# A helical minibinder for the strands of YaeQ

An exposed stretch of β-strands is a chemically awkward thing to grip. At this site on the YaeQ protein from Myxococcota, serines, threonines and glutamates lie among tyrosines and a few aliphatic residues, so a binder has to cover nonpolar surface without stranding polar groups away from water.

Target sequence: MTLTATMRRFEIELADSDRGVYETLDLRVAQHPSETDRYLVARVIARCLEHDEGVDFTRGLAESDEPALWQRDLRGDLRAWIEVGSPSADRLHKASKTGARVVVYAWKNVPQLAREIAERGVHRADELALVALDGAYLDAIATTLDRVNRWSLSVSGGALYLTIGGKLLEGGVERVSIA

Starting binder, 67 residues: SPEMQRQIEEIRRRVERLQAGPITPADRKEAQELHSEIAKAAMKADEEEQAQLLELLRQVIKLLKAN

Here is the predicted structure of the unmutated complex.
């Protein structure tokens, strides 16, 4: 048996009132063999929260030189570099030097990550967005994962309201100050 | 609860009014406010009330997508 990526489908009714984004998304996502279900959920949530033209999943864990997601404009110029997890300050420094907007979606030791970014002199750290997700919330969602996932995701006032099969799960999303 | 039931009925009337015809920019703003109000109410509701609120939420989202 050869270990290969697991393909997951996400059919998402996205209603983000904080940005005025109301879309139906149909995402086919490759889960790397070493990728946890929690990390996959975080990637999909980040994809929803960053939804915009040109936002796509990358090769991610299969390619260390790529973030989890990026945004490119019609000319192919990099507009956003979107990290998921706990990237090192050095990695974030390199990402910021591209000139793209850098966003990090994290859930472990987020205050410590914020301090490391500030103390290491990350390029344009004051423009970097650090977004905290609730790890327990990610885990609760992860228990529901299947090959086809049908989500209704509402975003309002720093809260995520996710309905899966009639069950409502609420979690926080918070921008964390760096410095 | 009696307070939640009154809130659900008020929300239902507002959604029904918005569904009655084409919506204006002001109606769209009200639909966005309803989206937030319904989601917050659903977190406080019991199972039966939550089901009603989630159906109303679906209707509001449909209006926002169409307009």
């Amino acid at each position: 048996m050869t270990l290969t990526a697991t393909m997951r489908r996400f059919e998402i009714e996205l209603a983000d009132s904080d940005r005025g984004v109301y879309e139906t998304l149909d995402l086919r996502v490759a889960q790397h063999p070493s990728e946890t279900d929690r990390y996959l959920v975080a990637r999909v949530i980040a994809r929803c929260l960053e939804h915009d033209e040109g936002v796509d999943f990358t090769r991610g864990l299969a390619e260390s030189d790529e973030p989890a997601l990026w945004q490119r404009d019609l000319r192919g110029d990099l507009r956003a570099w979107i990290e998921v997890g706990s990237p090192s300050a050095d990695r974030l420094h390199k990402a910021s030097k591209t000139g793209a907007r850098v966003v990090v979606y994290a859930w472990k030791n987020v205050p410590q990550l914020a301090r490391e970014i500030a103390e290491r002199g990350v390029h344009r750290a004051d423009e970097l967005a650090l977004v905290a997700l609730d790890g327990a919330y990610l885990d609760a969602i992860a228990t529901t994962l299947d090959r086809v996932n049908r989500w209704s995701l509402s975003v309002s006032g720093g809260a995520l309201y996710l309905t899966i099969g009639g069950k409502l799960l609420e979690g926080g999303v918070e921008r964390v100050s760096i410095a | 609860s009696p307070e939640m039931q009154r809130q659900i009925e008020e929300i239902r009337r507002r959604v029904e009014r918005l569904q009655a015809g084409p919506i204006t920019p002001a109606d769209r703003k009200e639909a966005q406010e309803l989206h937030s109000e319904i989601a917050k109410a659903a977190m406080k509701a019991d199972e039966e009330e939550q089901a009603q609120l989630l159906e109303l939420l679906r209707q509001v989202i449909k209006l926002l997508k169409a307009n």

All structures and binding outcomes here came from computation, and none was measured. Each candidate carried substitutions in the binder and was compared with the current lead, initially the starting design.

## The end of helix 2 and the length of helix 3

The first candidate was Lys40→Leu + Met43→Leu, both in helix 2. The model could not place the starting binder reliably on the target, so neither old residue had assignable contacts. The pair was predicted to be neutral. Placement stayed uncertain despite the more hydrophobic surface.

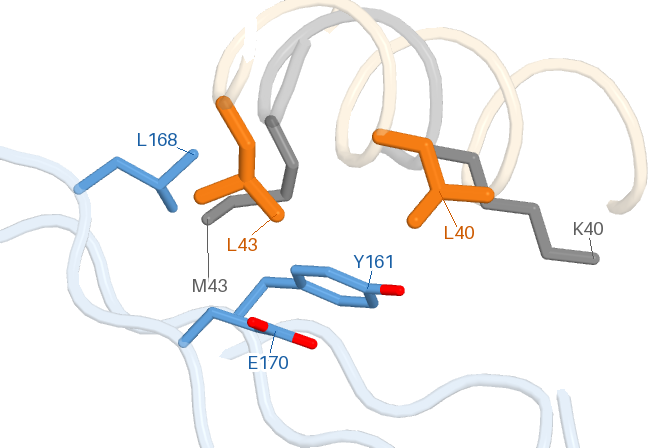
Lys40→Leu + Met43→Leu with target Tyr161, Leu168 and Glu170; in the close-ups, old side chains are gray, new ones orange and target residues blue. In every panel, a dashed line is a polar contact in that particular model; only those that persist from model to model count as bonds in the text.

Ala42→Ile + Gln50→Glu enlarged a helix 2 side chain and put a negative charge on helix 3. This candidate was expected to be a weaker binder. With no dependable arrangement of the complex, neither bulk nor charge could be singled out as the cause.

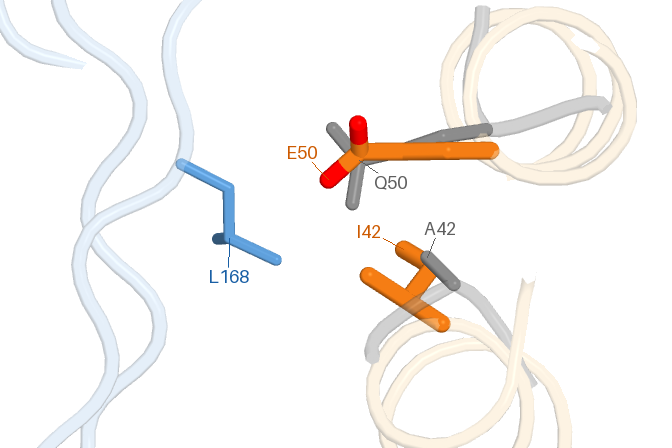
Ala42→Ile + Gln50→Glu with target Leu168.

Ile61→Ala trimmed a branched helix 3 residue, as yet without known partners, to a methyl group. Predicted binding was about the same. The binder still had no settled position, so this said little about what residue 61 might do in a formed interface.

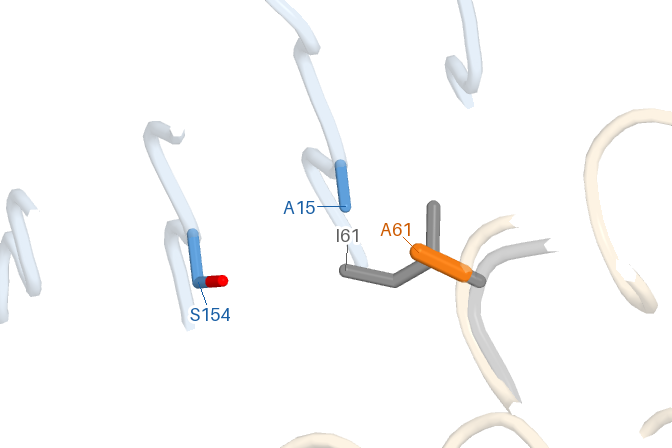
Ile61→Ala with target Ala15 and Ser154.

Lys40→Arg kept the positive charge while replacing an amine with a broader guanidinium group. It was predicted to be neutral, and no defined contacts emerged.

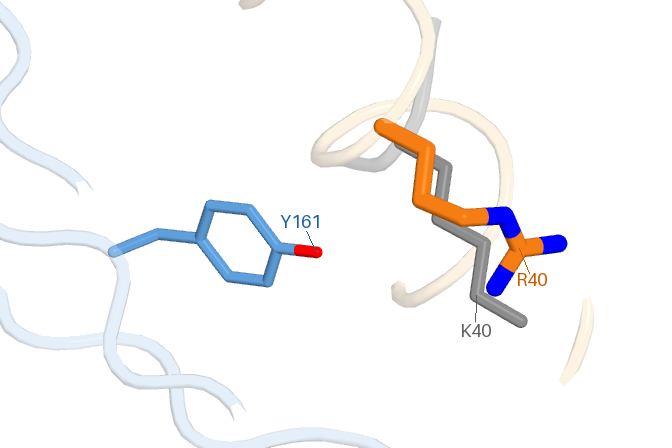
Lys40→Arg with target Tyr161.

Gln50→Ile + Leu57→Met removed an amide from helix 3 and exchanged a branched side chain for a flexible one. By the model, the candidate was about as likely to bind as the starting design. Its orientation remained unresolved.

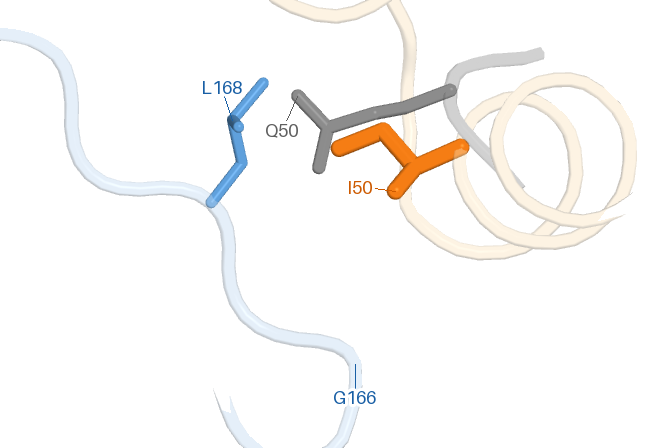
Gln50→Ile with target Gly166 and Leu168.

Met43→Asp + Gln50→Phe placed a short acid on helix 2 and an aromatic ring on helix 3. The combination was predicted to be deleterious. There were again no reliable contacts to explain the result, and the starting design stayed the current lead.

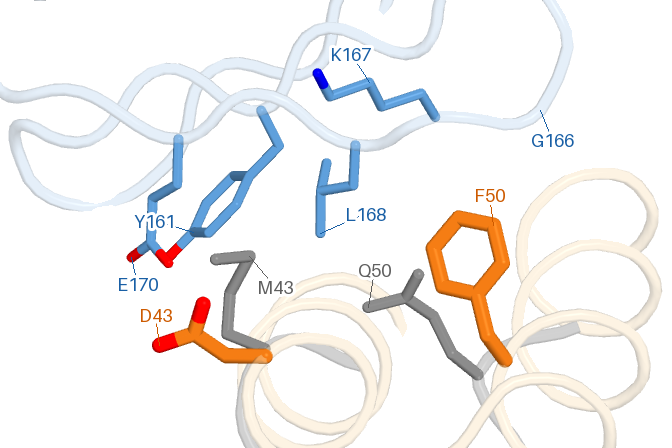
Met43→Asp + Gln50→Phe with target Tyr161, Gly166, Lys167, Leu168 and Glu170.

Met43→Val + Arg58→His shortened long side chains on helices 2 and 3, neither with established partners. This candidate was expected to be a much stronger binder and became the current lead. A well-defined complex appeared, with Val43 resting against target Tyr161 and Glu170, and His58 just grazing target Glu13. Compact valine may have fitted beside the tyrosine ring better than methionine or leucine, although its share of the gain could not be separated from that of His58.

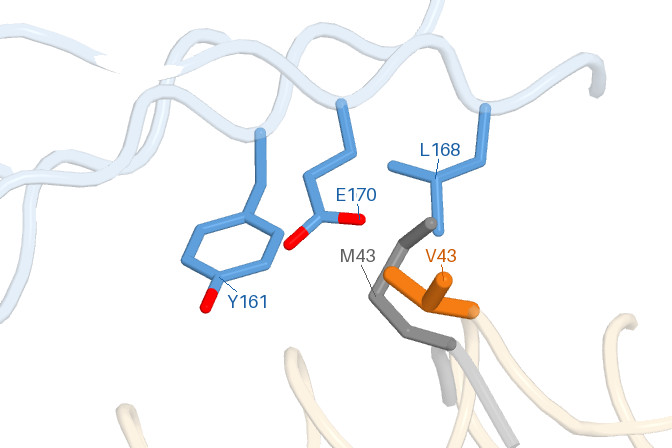
Met43→Val with target Tyr161, Leu168 and Glu170.

## Around target Ala15, Ser154 and Tyr161

Next came His35→Gln + Ile61→Lys. His35 had lain against target Ala15 and Ser154, hydrogen-bonding to the serine, while Ile61 had covered target Glu13 and Ala15. The candidate was far less likely to bind, by the model, and could no longer be placed reliably. Lysine might seem a natural partner for Glu13, but bringing a charge over the alanine's methyl group may have been costly. The histidine's loss could also have contributed.

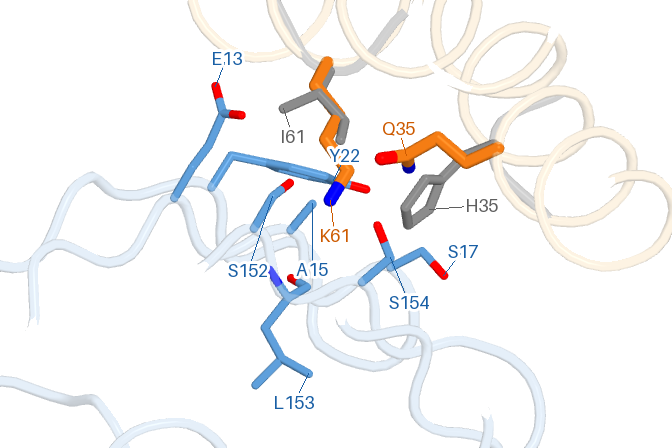
His35→Gln + Ile61→Lys laid onto the earlier design's pose, with target Glu13, Ala15, Ser17, Tyr22, Ser152, Leu153 and Ser154.

His35→Thr alone replaced the ring that met target Ala15 and Ser154 with a small alcohol. It was predicted to be neutral and was not kept. Thr35 hydrogen-bonded to Ser17 in a target loop. Elsewhere, binder Gln32 settled against target Tyr22, and binder Lys65 touched target Glu23 and formed a salt bridge with target Glu13. These contacts may have compensated, suggesting that histidine itself was dispensable.

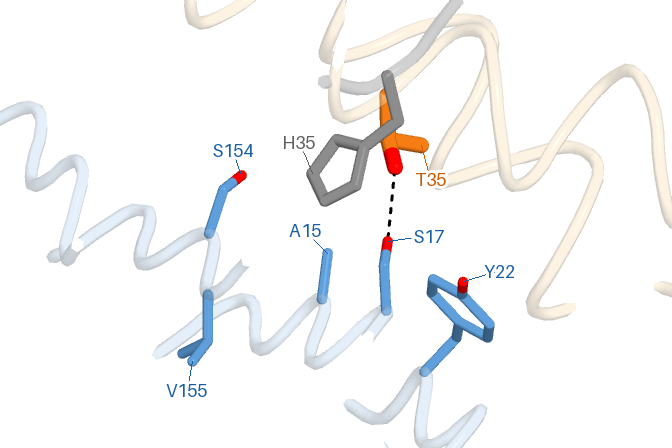
His35→Thr with target Ala15, Ser17, Tyr22, Ser154 and Val155.

Val43→Glu put an acid where valine had met target Tyr161 and Glu170. The substitution was predicted to be strongly deleterious, and the defined binding arrangement disappeared. The likely reasons were repulsion from Glu170 and the loss of a nonpolar partner for the tyrosine ring. The earlier Asp43 candidate was consistent with this, though it had carried a second change.

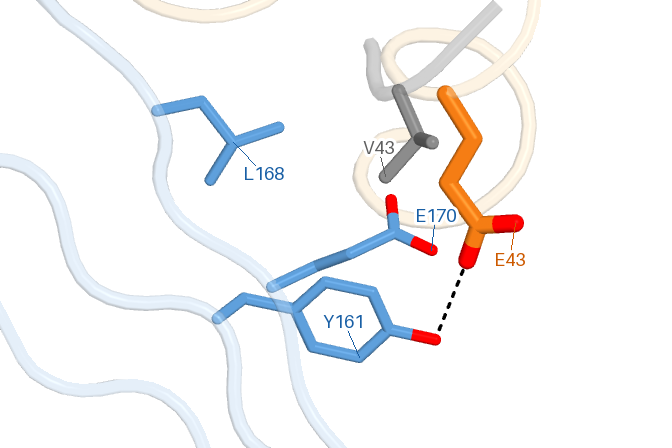
Val43→Glu with target Tyr161, Leu168 and Glu170.

## The N-terminus and helix 2

Ser1→Gly + Arg28→His altered the terminal loop, which had no lasting contact with the target, and a helix 2 residue that had only brushed target Tyr22. The candidate was expected to be a stronger binder and took over as the current lead. Neither new residue held a steady contact, but hydrogen bonds appeared from binder Gln32 to target Tyr22 and from binder His35 to target Ser17. Removing the long arginine may have let helix 2 settle differently, though the contacts did not establish which substitution mattered.

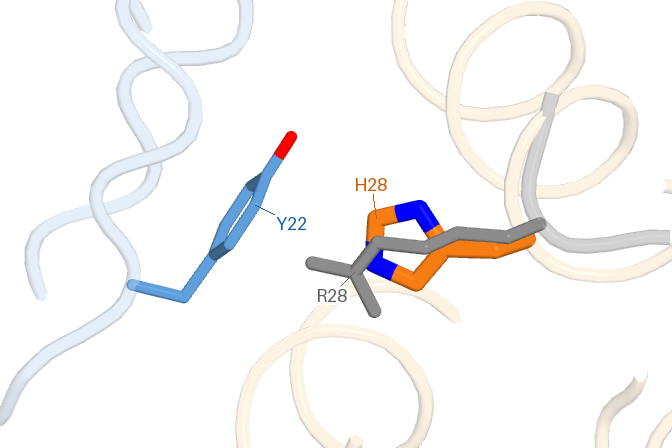
Arg28→His with target Tyr22.

Ala39→Leu extended a helix 2 methyl group that had touched target Tyr161. This was predicted to be highly beneficial and was carried forward. Leu39 reached both Ser154 and Tyr161 of the target, probably filling space that alanine had left open. Binder His35 gave up its hydrogen bond to target Ser17 and its packing against target Ser154, and binder Ser36 lost a hydrogen bond to target Ser156. The added nonpolar burial apparently outweighed these losses.

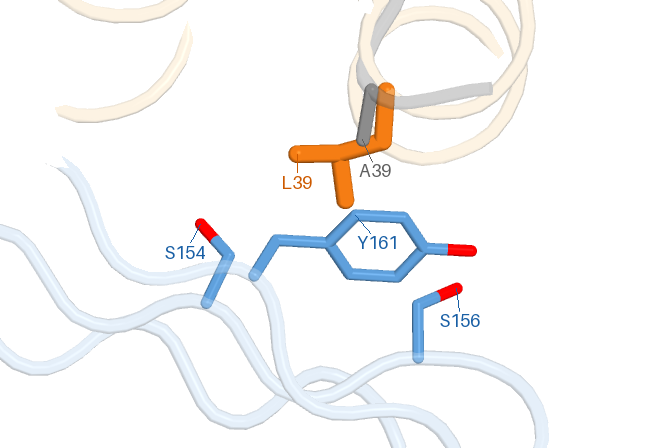
Ala39→Leu with target Ser154, Ser156 and Tyr161.

Leu39→Met + Ala42→Val changed that leucine, seated against target Ser154 and Tyr161, and an alanine at the fringe of target Leu168. The result was expected to be a much weaker binder. Yet Met39 kept the same partners, Val42 pressed against Leu168, and binder Lys65 gained a salt bridge to target Glu13, so the contacts did not explain the decline. Methionine's flexibility or valine's poor helix propensity may have been responsible.

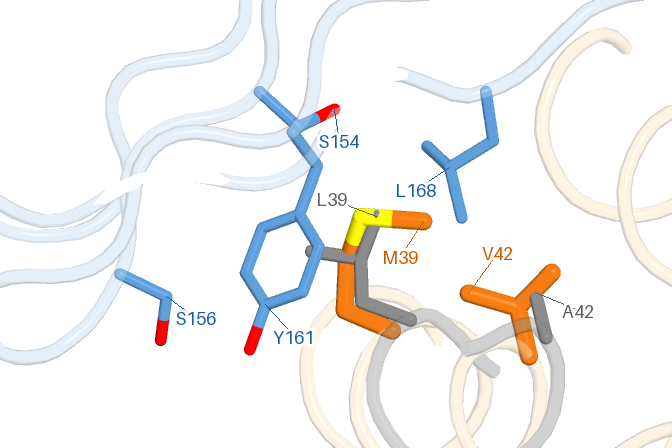
Leu39→Met + Ala42→Val with target Ser154, Ser156, Tyr161 and Leu168.

## Helix 3 across target Glu13 and Ala15

Ile61→Thr kept the β-branch of the residue covering target Glu13 and Ala15 but made it smaller and more polar. By the model, this candidate was less likely to bind. Thr61 still met Glu13 but no longer reached Ala15, suggesting that isoleucine's nonpolar reach mattered. Alanine's earlier neutrality here had been seen before any defined interface existed.

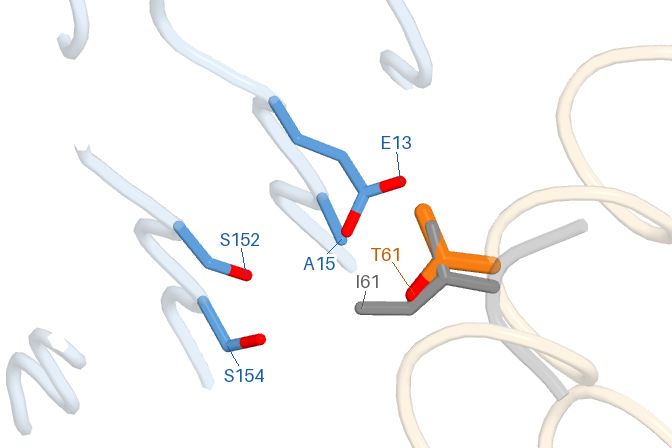
Ile61→Thr with target Glu13, Ala15, Ser152 and Ser154.

His58→Ala + Ile61→Gln removed a histidine that by then hydrogen-bonded to target Glu13, along with the isoleucine over target Glu13 and Ala15. The pair was predicted to be severely deleterious. Ala58 had no persistent partner. Gln61 touched target Ala15 and hydrogen-bonded to target Ser154, while binder His35 lost its own contacts with both. Glutamine may simply have displaced the histidine while Glu13 lost its partners, but the two substitutions' effects could not be separated.

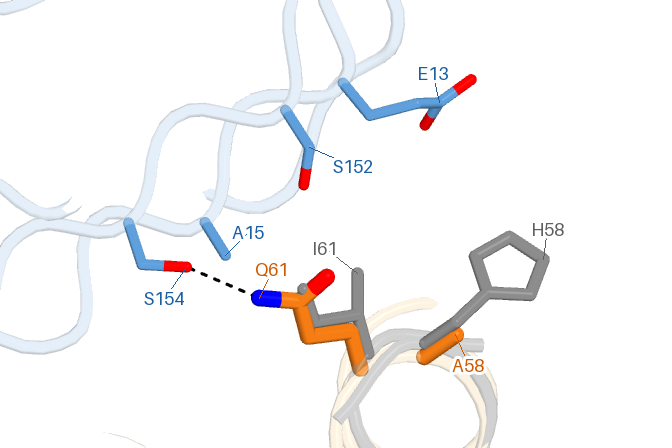
His58→Ala + Ile61→Gln with target Glu13, Ala15, Ser152 and Ser154.

## The assembled interface

The best design overall carried Ser1→Gly + Arg28→His + Ala39→Leu + Met43→Val + Arg58→His. It was expected to be a far stronger binder than the start, with a confidently modelled interface.

Final sequence: GPEMQRQIEEIRRRVERLQAGPITPADHKEAQELHSEILKAAVKADEEEQAQLLELLHQVIKLLKAN

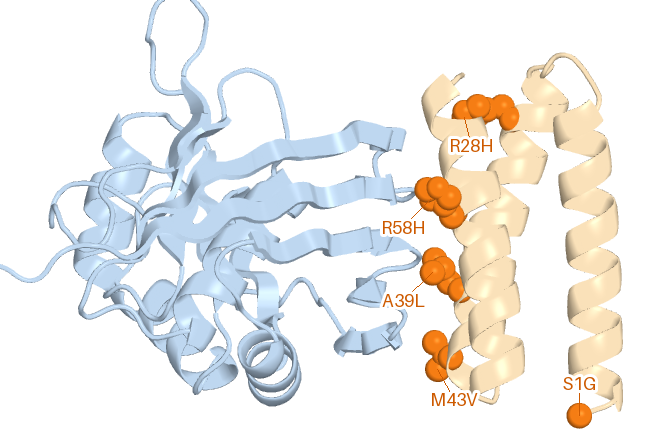
The whole final complex, with the target pale blue, the binder pale orange and side chains that differ from the start shown as orange spheres.

The predictions favored nonpolar side chains of particular sizes against the target's strands: leucine at binder position 39 against Ser154 and Tyr161, compact valine at 43 against Tyr161 and Glu170, and isoleucine at 61 over Glu13 and Ala15. Polar residues accompanied them, with binder His58 hydrogen-bonding to target Glu13 and binder His35 to target Ser154, although threonine served about as well at 35 when tried. Binder Gln50 lay against target Leu168, binder Leu64 and Lys65 met target Tyr22, and Lys65 also hydrogen-bonded to target Thr24; these roles were not tested individually.

The predictions argued against an acid at 43 and polar or charged replacements at 61. More tentatively, they discouraged β-branched bulk at 42, which was only tried alongside other changes. They favored preserving close nonpolar fit around target Tyr161 and Ala15 over trading it for an extra hydrogen bond or salt bridge.